Client: The target is the DUF551 domain-containing protein from Escherichia: MLQSQGNCIKDGWISCSERMPNDKQYVWCWGKSYGWTECDTFEGYYDWSRNKWWAVTDDGEEPASKVTHWMPLPEPPQEVK

The starting antibody Fv, numbered sequentially along each chain, is: VH: QVQLVQSGAEVKKPGSSVKVSCKASGGTLKTRAVSWVRQAPGQGLEWMGWIIMIPDKANYAQKFQGRVIITADESSNTAYMELNSLKSEDTAVYYCAKLVGMSLTSSGYSKRSQSDIWGQGTMVTVSS VL: DIVLTQTPLSLPVSLGDQASISCRSSQSVLDSNGDNNLHWYLQKPGQSPKLLIYKASNRASGVPDRFSGSGSGTDFTLKISRVEAEDLGVYFCSQTDKYWRVTFGAGTKLELK

Here is the predicted structure of the unmutated complex.
Amino acid sequence: MLQSQGNCIKDGWISCSERMPNDKQYVWCWGKSYGWTECDTFEGYYDWSRNKWWAVTDDGEEPASKVTHWMPLPEPPQEVK
Amino acid sequence: QVQLVQSGAEVKKPGSSVKVSCKASGGTLKTRAVSWVRQAPGQGLEWMGWIIMIPDKANYAQKFQGRVIITADESSNTAYMELNSLKSEDTAVYYCAKLVGMSLTSSGYSKRSQSDIWGQGTMVTVSS
Amino acid sequence: DIVLTQTPLSLPVSLGDQASISCRSSQSVLDSNGDNNLHWYLQKPGQSPKLLIYKASNRASGVPDRFSGSGSGTDFTLKISRVEAEDLGVYFCSQTDKYWRVTFGAGTKLELK
């Protein structure tokens, strides 16, 4: 389980203060989605034209209030022959 | 809320092909796999394959490999399933669905419960 | 392929009864994250399947608490504490493996005596 500002949050995560993702690139986020009281992981993207983070949920998209770290989405599973 | 809306019923002759569409509305499923599942009359459920638009990838059940082509159009938020060389045993209702457990990531936030999203189904009848 | 075996295939009940449906997998469905990727569905006549329980024991959104799931590894159970008329239909278990391949059980028809 990731902790906000903990040492494990830095392994494999990219700090938003160091580098932001590309415009509307879907990424794995550490931060707060709409209405969250604590940080956790979620899927999202940064909209450079609006300077806003968005969370992607099964019900659609919602604003994210805080994203401090991100990493590229993993690849879908592939069968190995 | 995301909904999956499928194209209408089809009647086909043996040896022909069918292409069923599945349009997502009320949100995006671009980073979620969309599966195709069929059900012959009075029978159980049979998974056929999935597609994910971002990153662009598809996978098929071995039984259907070579006969099914699953594609998607990201701009229209629509997935397609084409089944070739139809036989009478391909008569079934064909569903598209976003099934739990097929996301590239998962939210860690405990307040969210999960659910599937299923299309209404498309009856495909194959008869001579 | 992982085979899911449901028992019973038909379950006649009276309204208000407790019902119990078993699903046994040919291989463990426990993944490396500790999740049992075994799910339960209800399909009512003329309708798409509806998710009831995901990952063995979690109720999907909007599912009443009279539904509960339990089990781990290969042996799983769905229980309905008090059957209502809206619960009648066919129940399926399903599993999703590490390649996102899916199999379904053959179904259990819950029907009135």

Consultant: All structures and binding effects here come from computation rather than measurement.

Client: The first round is VL Y99P, in CDR-L3, where the tyrosine rests against target Q78 and E79. What happens?

Consultant: It brings a large predicted loss, and the variant cannot be placed reliably on the target. Proline removes the broad aromatic surface and restricts the backbone, either of which could unsettle the loop.

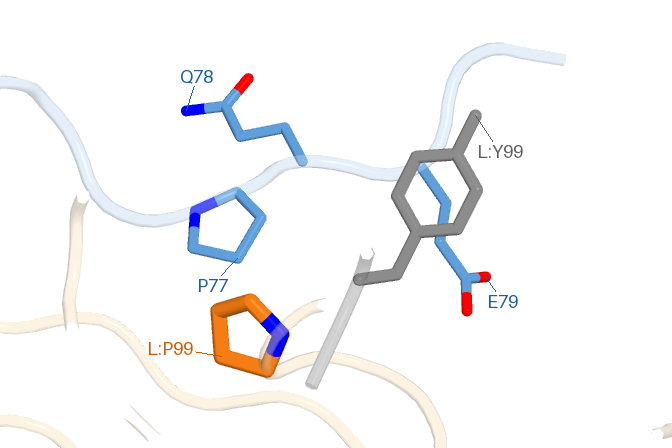
VL Y99P near target P77, Q78 and E79, with the old side chain gray, the new one orange and target residues blue. Throughout, dashed lines are the polar contacts of just the one model drawn; the discussion ignores those that don't recur across predictions.

Client: What about VH R112G? This CDR-H3 arginine hydrogen-bonds to target S33, lies against W36 and T57, and forms a salt bridge with E62.

Consultant: Computed binding goes down. Glycine makes no lasting contact, and the position probably needs a long, positive side chain to reach the acid.

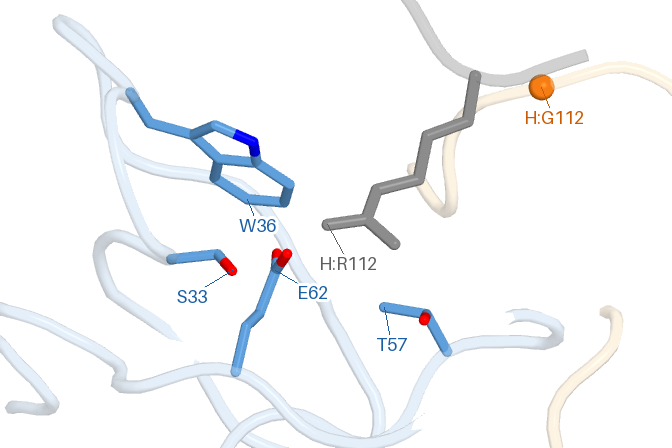
VH R112G with target S33, W36, T57 and E62.

Client: Suppose VH R112N comes with VH P55L and S107I. P55, in CDR-H2, sits on target P76, while S107, in CDR-H3, only grazes target W36 and T41.

Consultant: The combination is far inferior by the score, and its binding mode is uncertain. Losing the arginine's charge again is a plausible cause, but the other substitutions may share the blame.

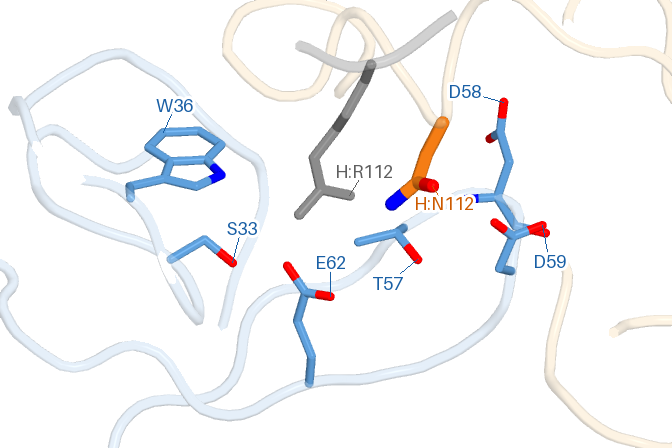
VH R112N near target S33, W36, T57 and E62.

Client: The next round combines VH I52L, I54Y and T105M. The CDR-H2 isoleucines touch target P76 and Y26 respectively, and T105, in CDR-H3, touches target W28.

Consultant: Together they are computed to be unfavorable. Each keeps its partner, and the methionine also reaches target E43. Elsewhere, VH K30 and T31 gain contacts, but VH W50 and VL W100 come off target P76, and VH K98 stops packing on target D58. The bulkier set may shift the fit, though no single substitution can be held responsible.

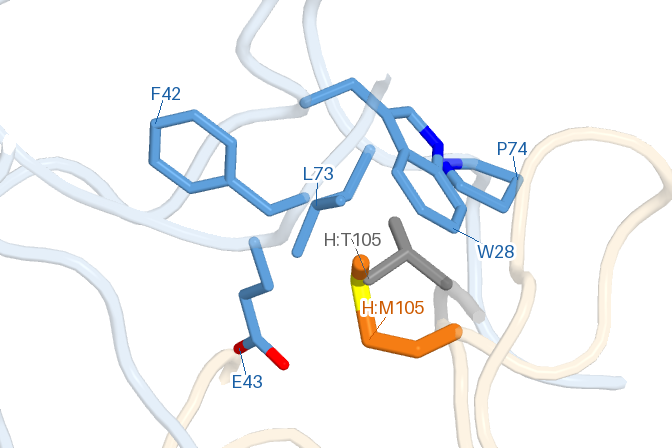
VH T105M with target W28, E43 and their neighbors.

Client: VH K98, at the base of CDR-H3, lies against target D58 and forms a salt bridge with it. How does K98Y fare?

Consultant: That is a predicted loss, with no dependable model of the complex. A neutral ring cannot replace the charge pairing, which may explain it.

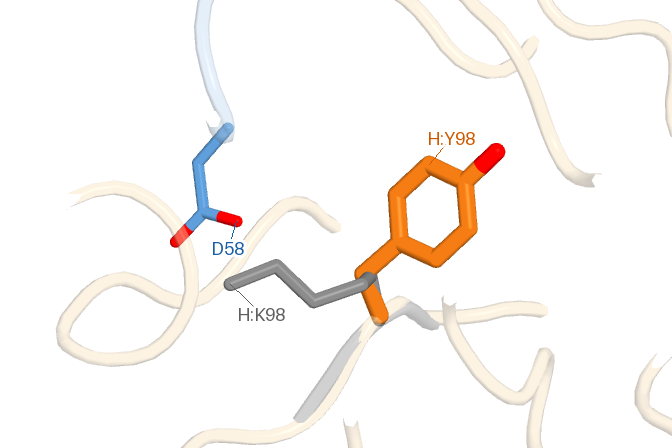
VH K98Y beside target D58.

Client: And VL W100Y? This CDR-L3 tryptophan covers target P76 and P77.

Consultant: Computed binding goes down sharply, and the Fv's placement becomes uncertain. Proline rings stack well on aromatic faces, and tyrosine's smaller face may be too little for this pair.

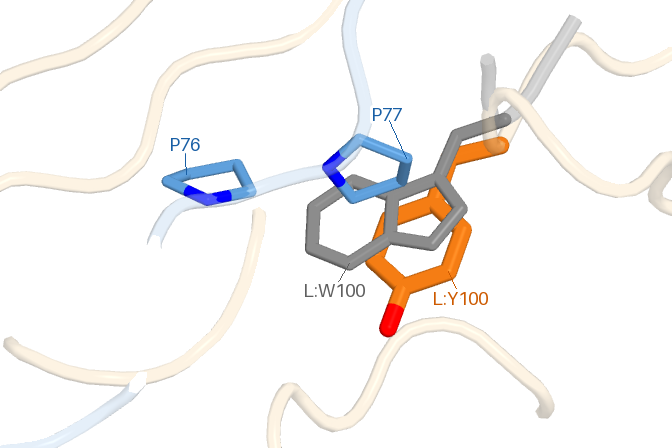
VL W100Y beside target P76 and P77.

Client: What does VH S107F do, at the serine that brushes target W36 and T41?

Consultant: The prediction is essentially unchanged. The phenylalanine finds no stable partner, so its extra surface seems to go unused. The starting design remains the current lead.

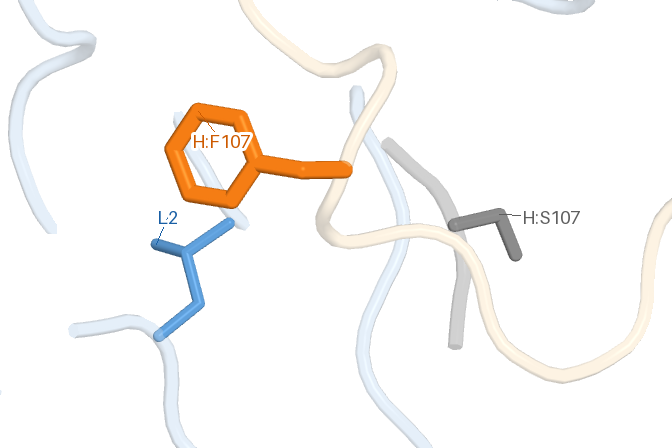
VH S107F with target L2, the earlier binder overlaid on the new pose.

Client: Take VH P55F, replacing the proline that sits on target P76.

Consultant: This is a predicted gain, and it becomes the current lead. The phenylalanine spreads across target L73, P74, E75 and P76, and a broad ring likely suits this proline-rich stretch. Nearby, VH K57 gains a salt bridge to target E75 and VH T105 reaches target P74. Some contacts go, including those of VH R112 with target S33 and T57.

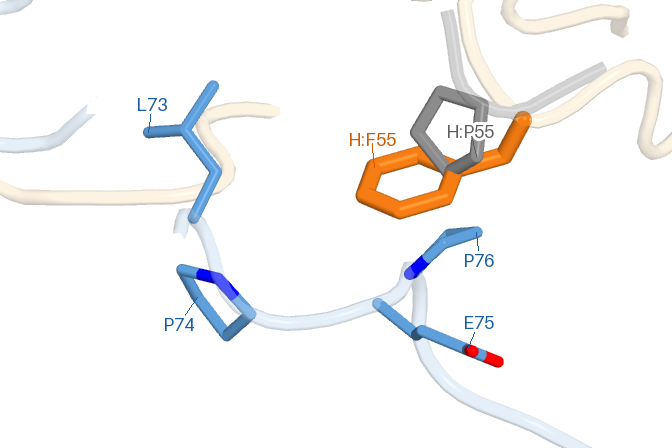
VH P55F with target L73, P74, E75 and P76.

Client: On that background, what about VL R101Y? The CDR-L3 arginine packs against target E79 and pairs with its charge.

Consultant: It is inferior by the score. Tyrosine has no persistent contact, and the missing salt bridge is the likely cost. New polar contacts from VH R112 and S115 appear not to compensate.

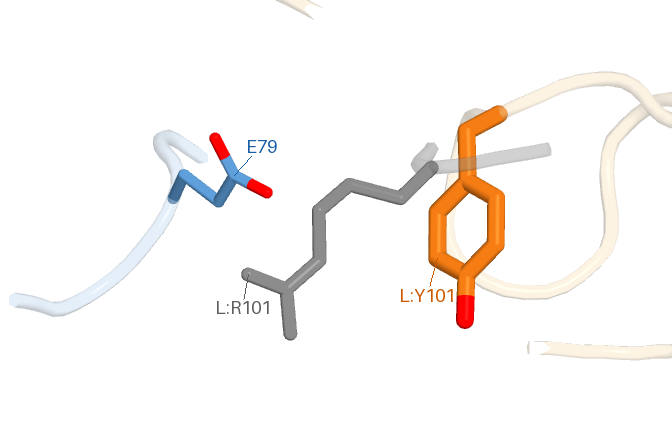
VL R101Y beside target E79.

Client: VH T28, in CDR-H1, has only glancing contact with target Y26, V56 and E61. Does T28I matter?

Consultant: Computed binding stays about level, so the threonine is kept. Isoleucine merely skims target T57, D58 and D59, a polar patch that presumably offers it little to bury against.

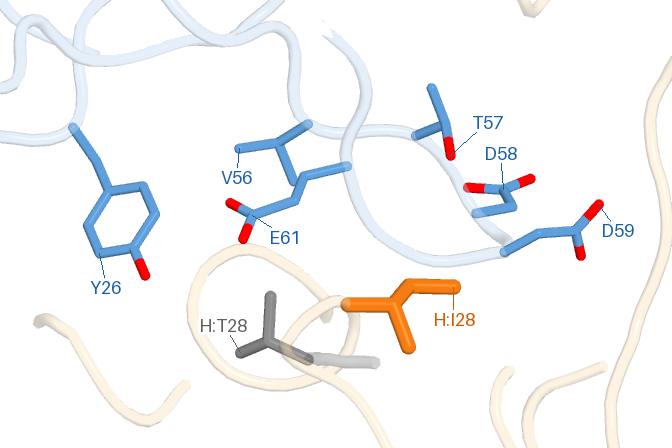
VH T28I near target Y26, V56, T57, D58, D59 and E61.

Client: How about VH N59R, in CDR-H2, where the asparagine just brushes target E79?

Consultant: It is roughly neutral by the score and is not carried forward. The arginine only grazes target P77, Q78 and E79. A positive charge near an acid seems to add little unless a salt bridge forms.

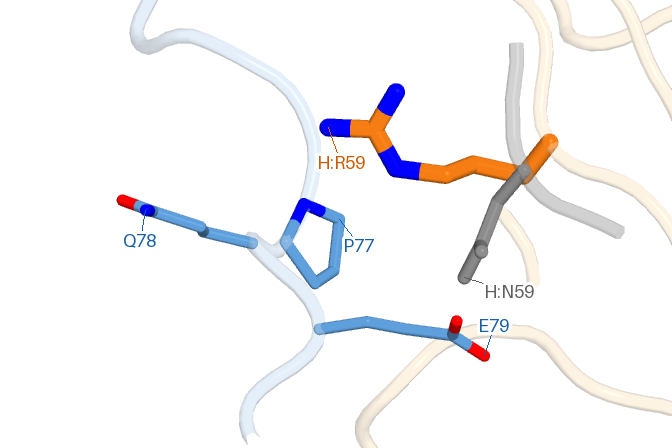
VH N59R near target P77, Q78 and E79.

Client: Now VH T31S, VH R32A and VL K98F come together. In CDR-H1, T31 touches target Y26 and hydrogen-bonds to E43, while R32 forms salt bridges with target E43 and D58. VL K98, in CDR-L3, hardly reaches target P77.

Consultant: The result is a large predicted loss, with no trustworthy pose. I suspect the removal of the arginine from between those acids, but this round cannot separate the substitutions.

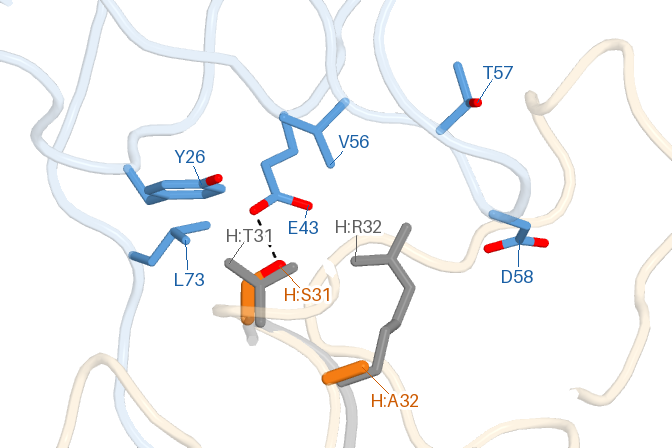
VH T31S and R32A with target Y26, E43, D58 and their neighbors.

Client: What if VL W100Y is made in the current lead, where the tryptophan still covers target P76 and P77?

Consultant: It is again computed to be unfavorable, though less severely. Tyrosine holds target P77 but lets go of P76, and VH K57 loses target E75 and P76. Both backgrounds suggest that the larger ring is needed to span the prolines.

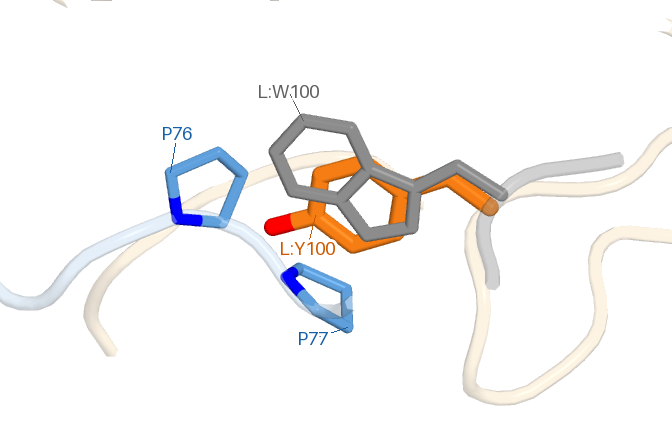
VL W100Y with target P76 and P77.

Client: And VH T31Y by itself, at the threonine that contacts target Y26 and hydrogen-bonds to E43?

Consultant: Computed binding goes down a long way. Tyrosine touches target Y26, Y45 and V56 but gives up the bond to E43. CDR-H3 also loses hydrogen bonds, from VH G108 to target T41 and from VH Y109 to target S33. The ring may be too bulky here, disturbing the fit beyond its own site.

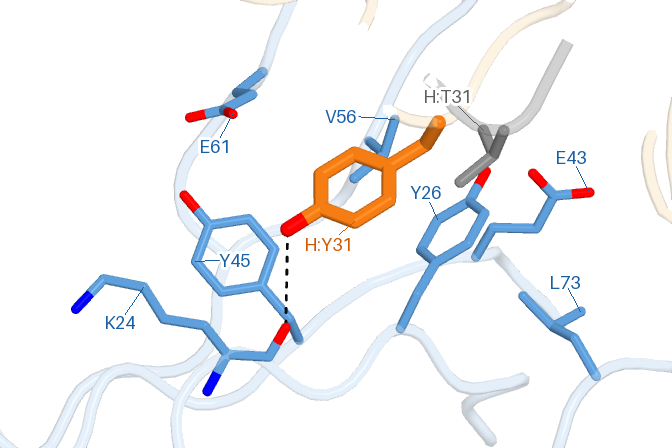
VH T31Y with target Y26, E43, Y45, V56 and their neighbors.

Client: VH L104, in CDR-H3, lies on target L73, P74 and P76. What comes of L104I?

Consultant: A predicted loss follows. Isoleucine keeps target L73 and P74 but not P76. VH F55 also slips off target P74, and VH K30 and I54 off target Y26, although VH R112 and S115 gain polar contacts. Branching next to the backbone may fit this spot poorly and displace the neighbors.

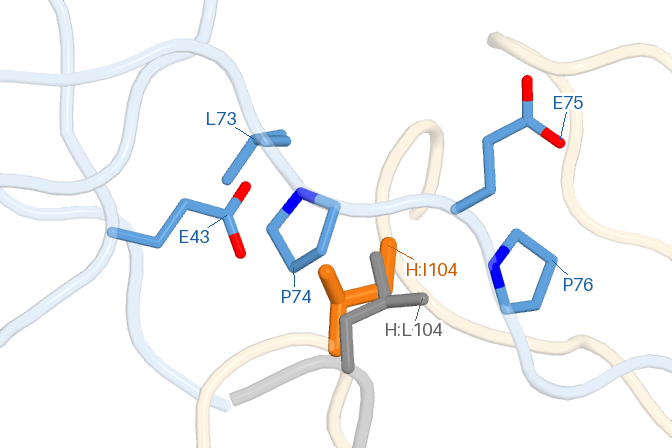
VH L104I with target E43, L73, P74, E75 and P76.

Client: What about VH I117H, at the end of CDR-H3, where the isoleucine scarcely touches target D58?

Consultant: It is superior by the score and joins VH P55F in the current lead. Histidine hydrogen-bonds to target D59 and to the backbone of D58, so a polar ring seems better matched to this acidic loop than a hydrocarbon. VH R112 also engages target S33, T57 and E62, while the hydrogen bonds from VH G108 to target T41 and VH Y109 to target S33 lapse.

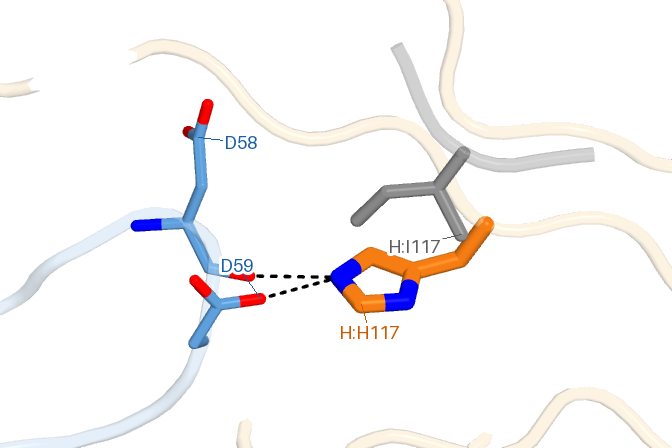
VH I117H with target D58 and D59.

Client: Then consider VH V34I, L104R and G108S. V34, in CDR-H1, has no regular target contact. L104 now rests on target P74 and P76, and the backbone of G108, in CDR-H3, hydrogen-bonds to target D40.

Consultant: Computed binding goes up, and all three enter the current lead. The arginine lies along target W28, L73 and P74, hydrogen-bonds to the P74 backbone and forms a salt bridge with E43. VH I34 stays out of contact, VH S108 keeps the bond to target D40, and VH R32 adds one to the backbone of target T57.

Arginine plausibly helps because its unbranched stem packs while its tip reaches the acid, but it is never tested alone. Like isoleucine, it lacks the target P76 contact, which suggests that contact is dispensable at this position.

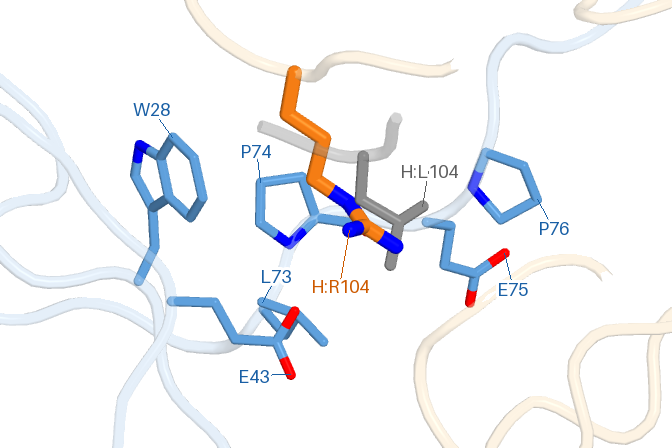
VH L104R with target W28, E43, L73, P74 and their neighbors.

Client: Which design is best overall?

Consultant: The one carrying VH V34I, P55F, L104R, G108S and I117H, with VL unchanged. It shows a large predicted gain over the start, and its interface is modelled with confidence. Its sequence is: VH: QVQLVQSGAEVKKPGSSVKVSCKASGGTLKTRAISWVRQAPGQGLEWMGWIIMIFDKANYAQKFQGRVIITADESSNTAYMELNSLKSEDTAVYYCAKLVGMSRTSSSYSKRSQSDHWGQGTMVTVSS VL: DIVLTQTPLSLPVSLGDQASISCRSSQSVLDSNGDNNLHWYLQKPGQSPKLLIYKASNRASGVPDRFSGSGSGTDFTLKISRVEAEDLGVYFCSQTDKYWRVTFGAGTKLELK

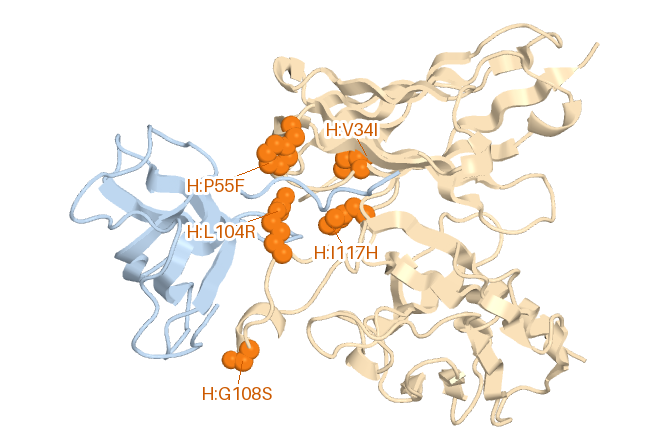
The whole final complex, with the target pale blue, the binder pale orange and side chains that differ from the start as orange spheres.

Client: So what does this target want from a binder?

Consultant: The predictions favor broad rings against the target's proline-rich stretch and its flank, from L73 to E79: phenylalanine at VH 55, tryptophan at VL 100 and tyrosine at VL 99. VH W50 and I52 add packing on target P76, and VH Y109 covers target W36 and D40.

They also favor positive side chains that reach the target's acids. VH R32 pairs with E43 and D58, VH K98 with D58, VH R112 with E62 and VL R101 with E79. VH R104 at E43 and VH K57 at E75 fit the pattern, on less direct evidence. Hydrogen bonds complete the picture, from a small threonine at VH 31 to target E43 and from histidine at VH 117 to target D58 and D59.

They argue against removing those charges, shrinking VL W100, or placing proline at VL 99, tyrosine at VH 31 or isoleucine at VH 104. The larger side chains tried alone at VH 28, 59 and 107 find no firm partner and leave computed binding about where it is.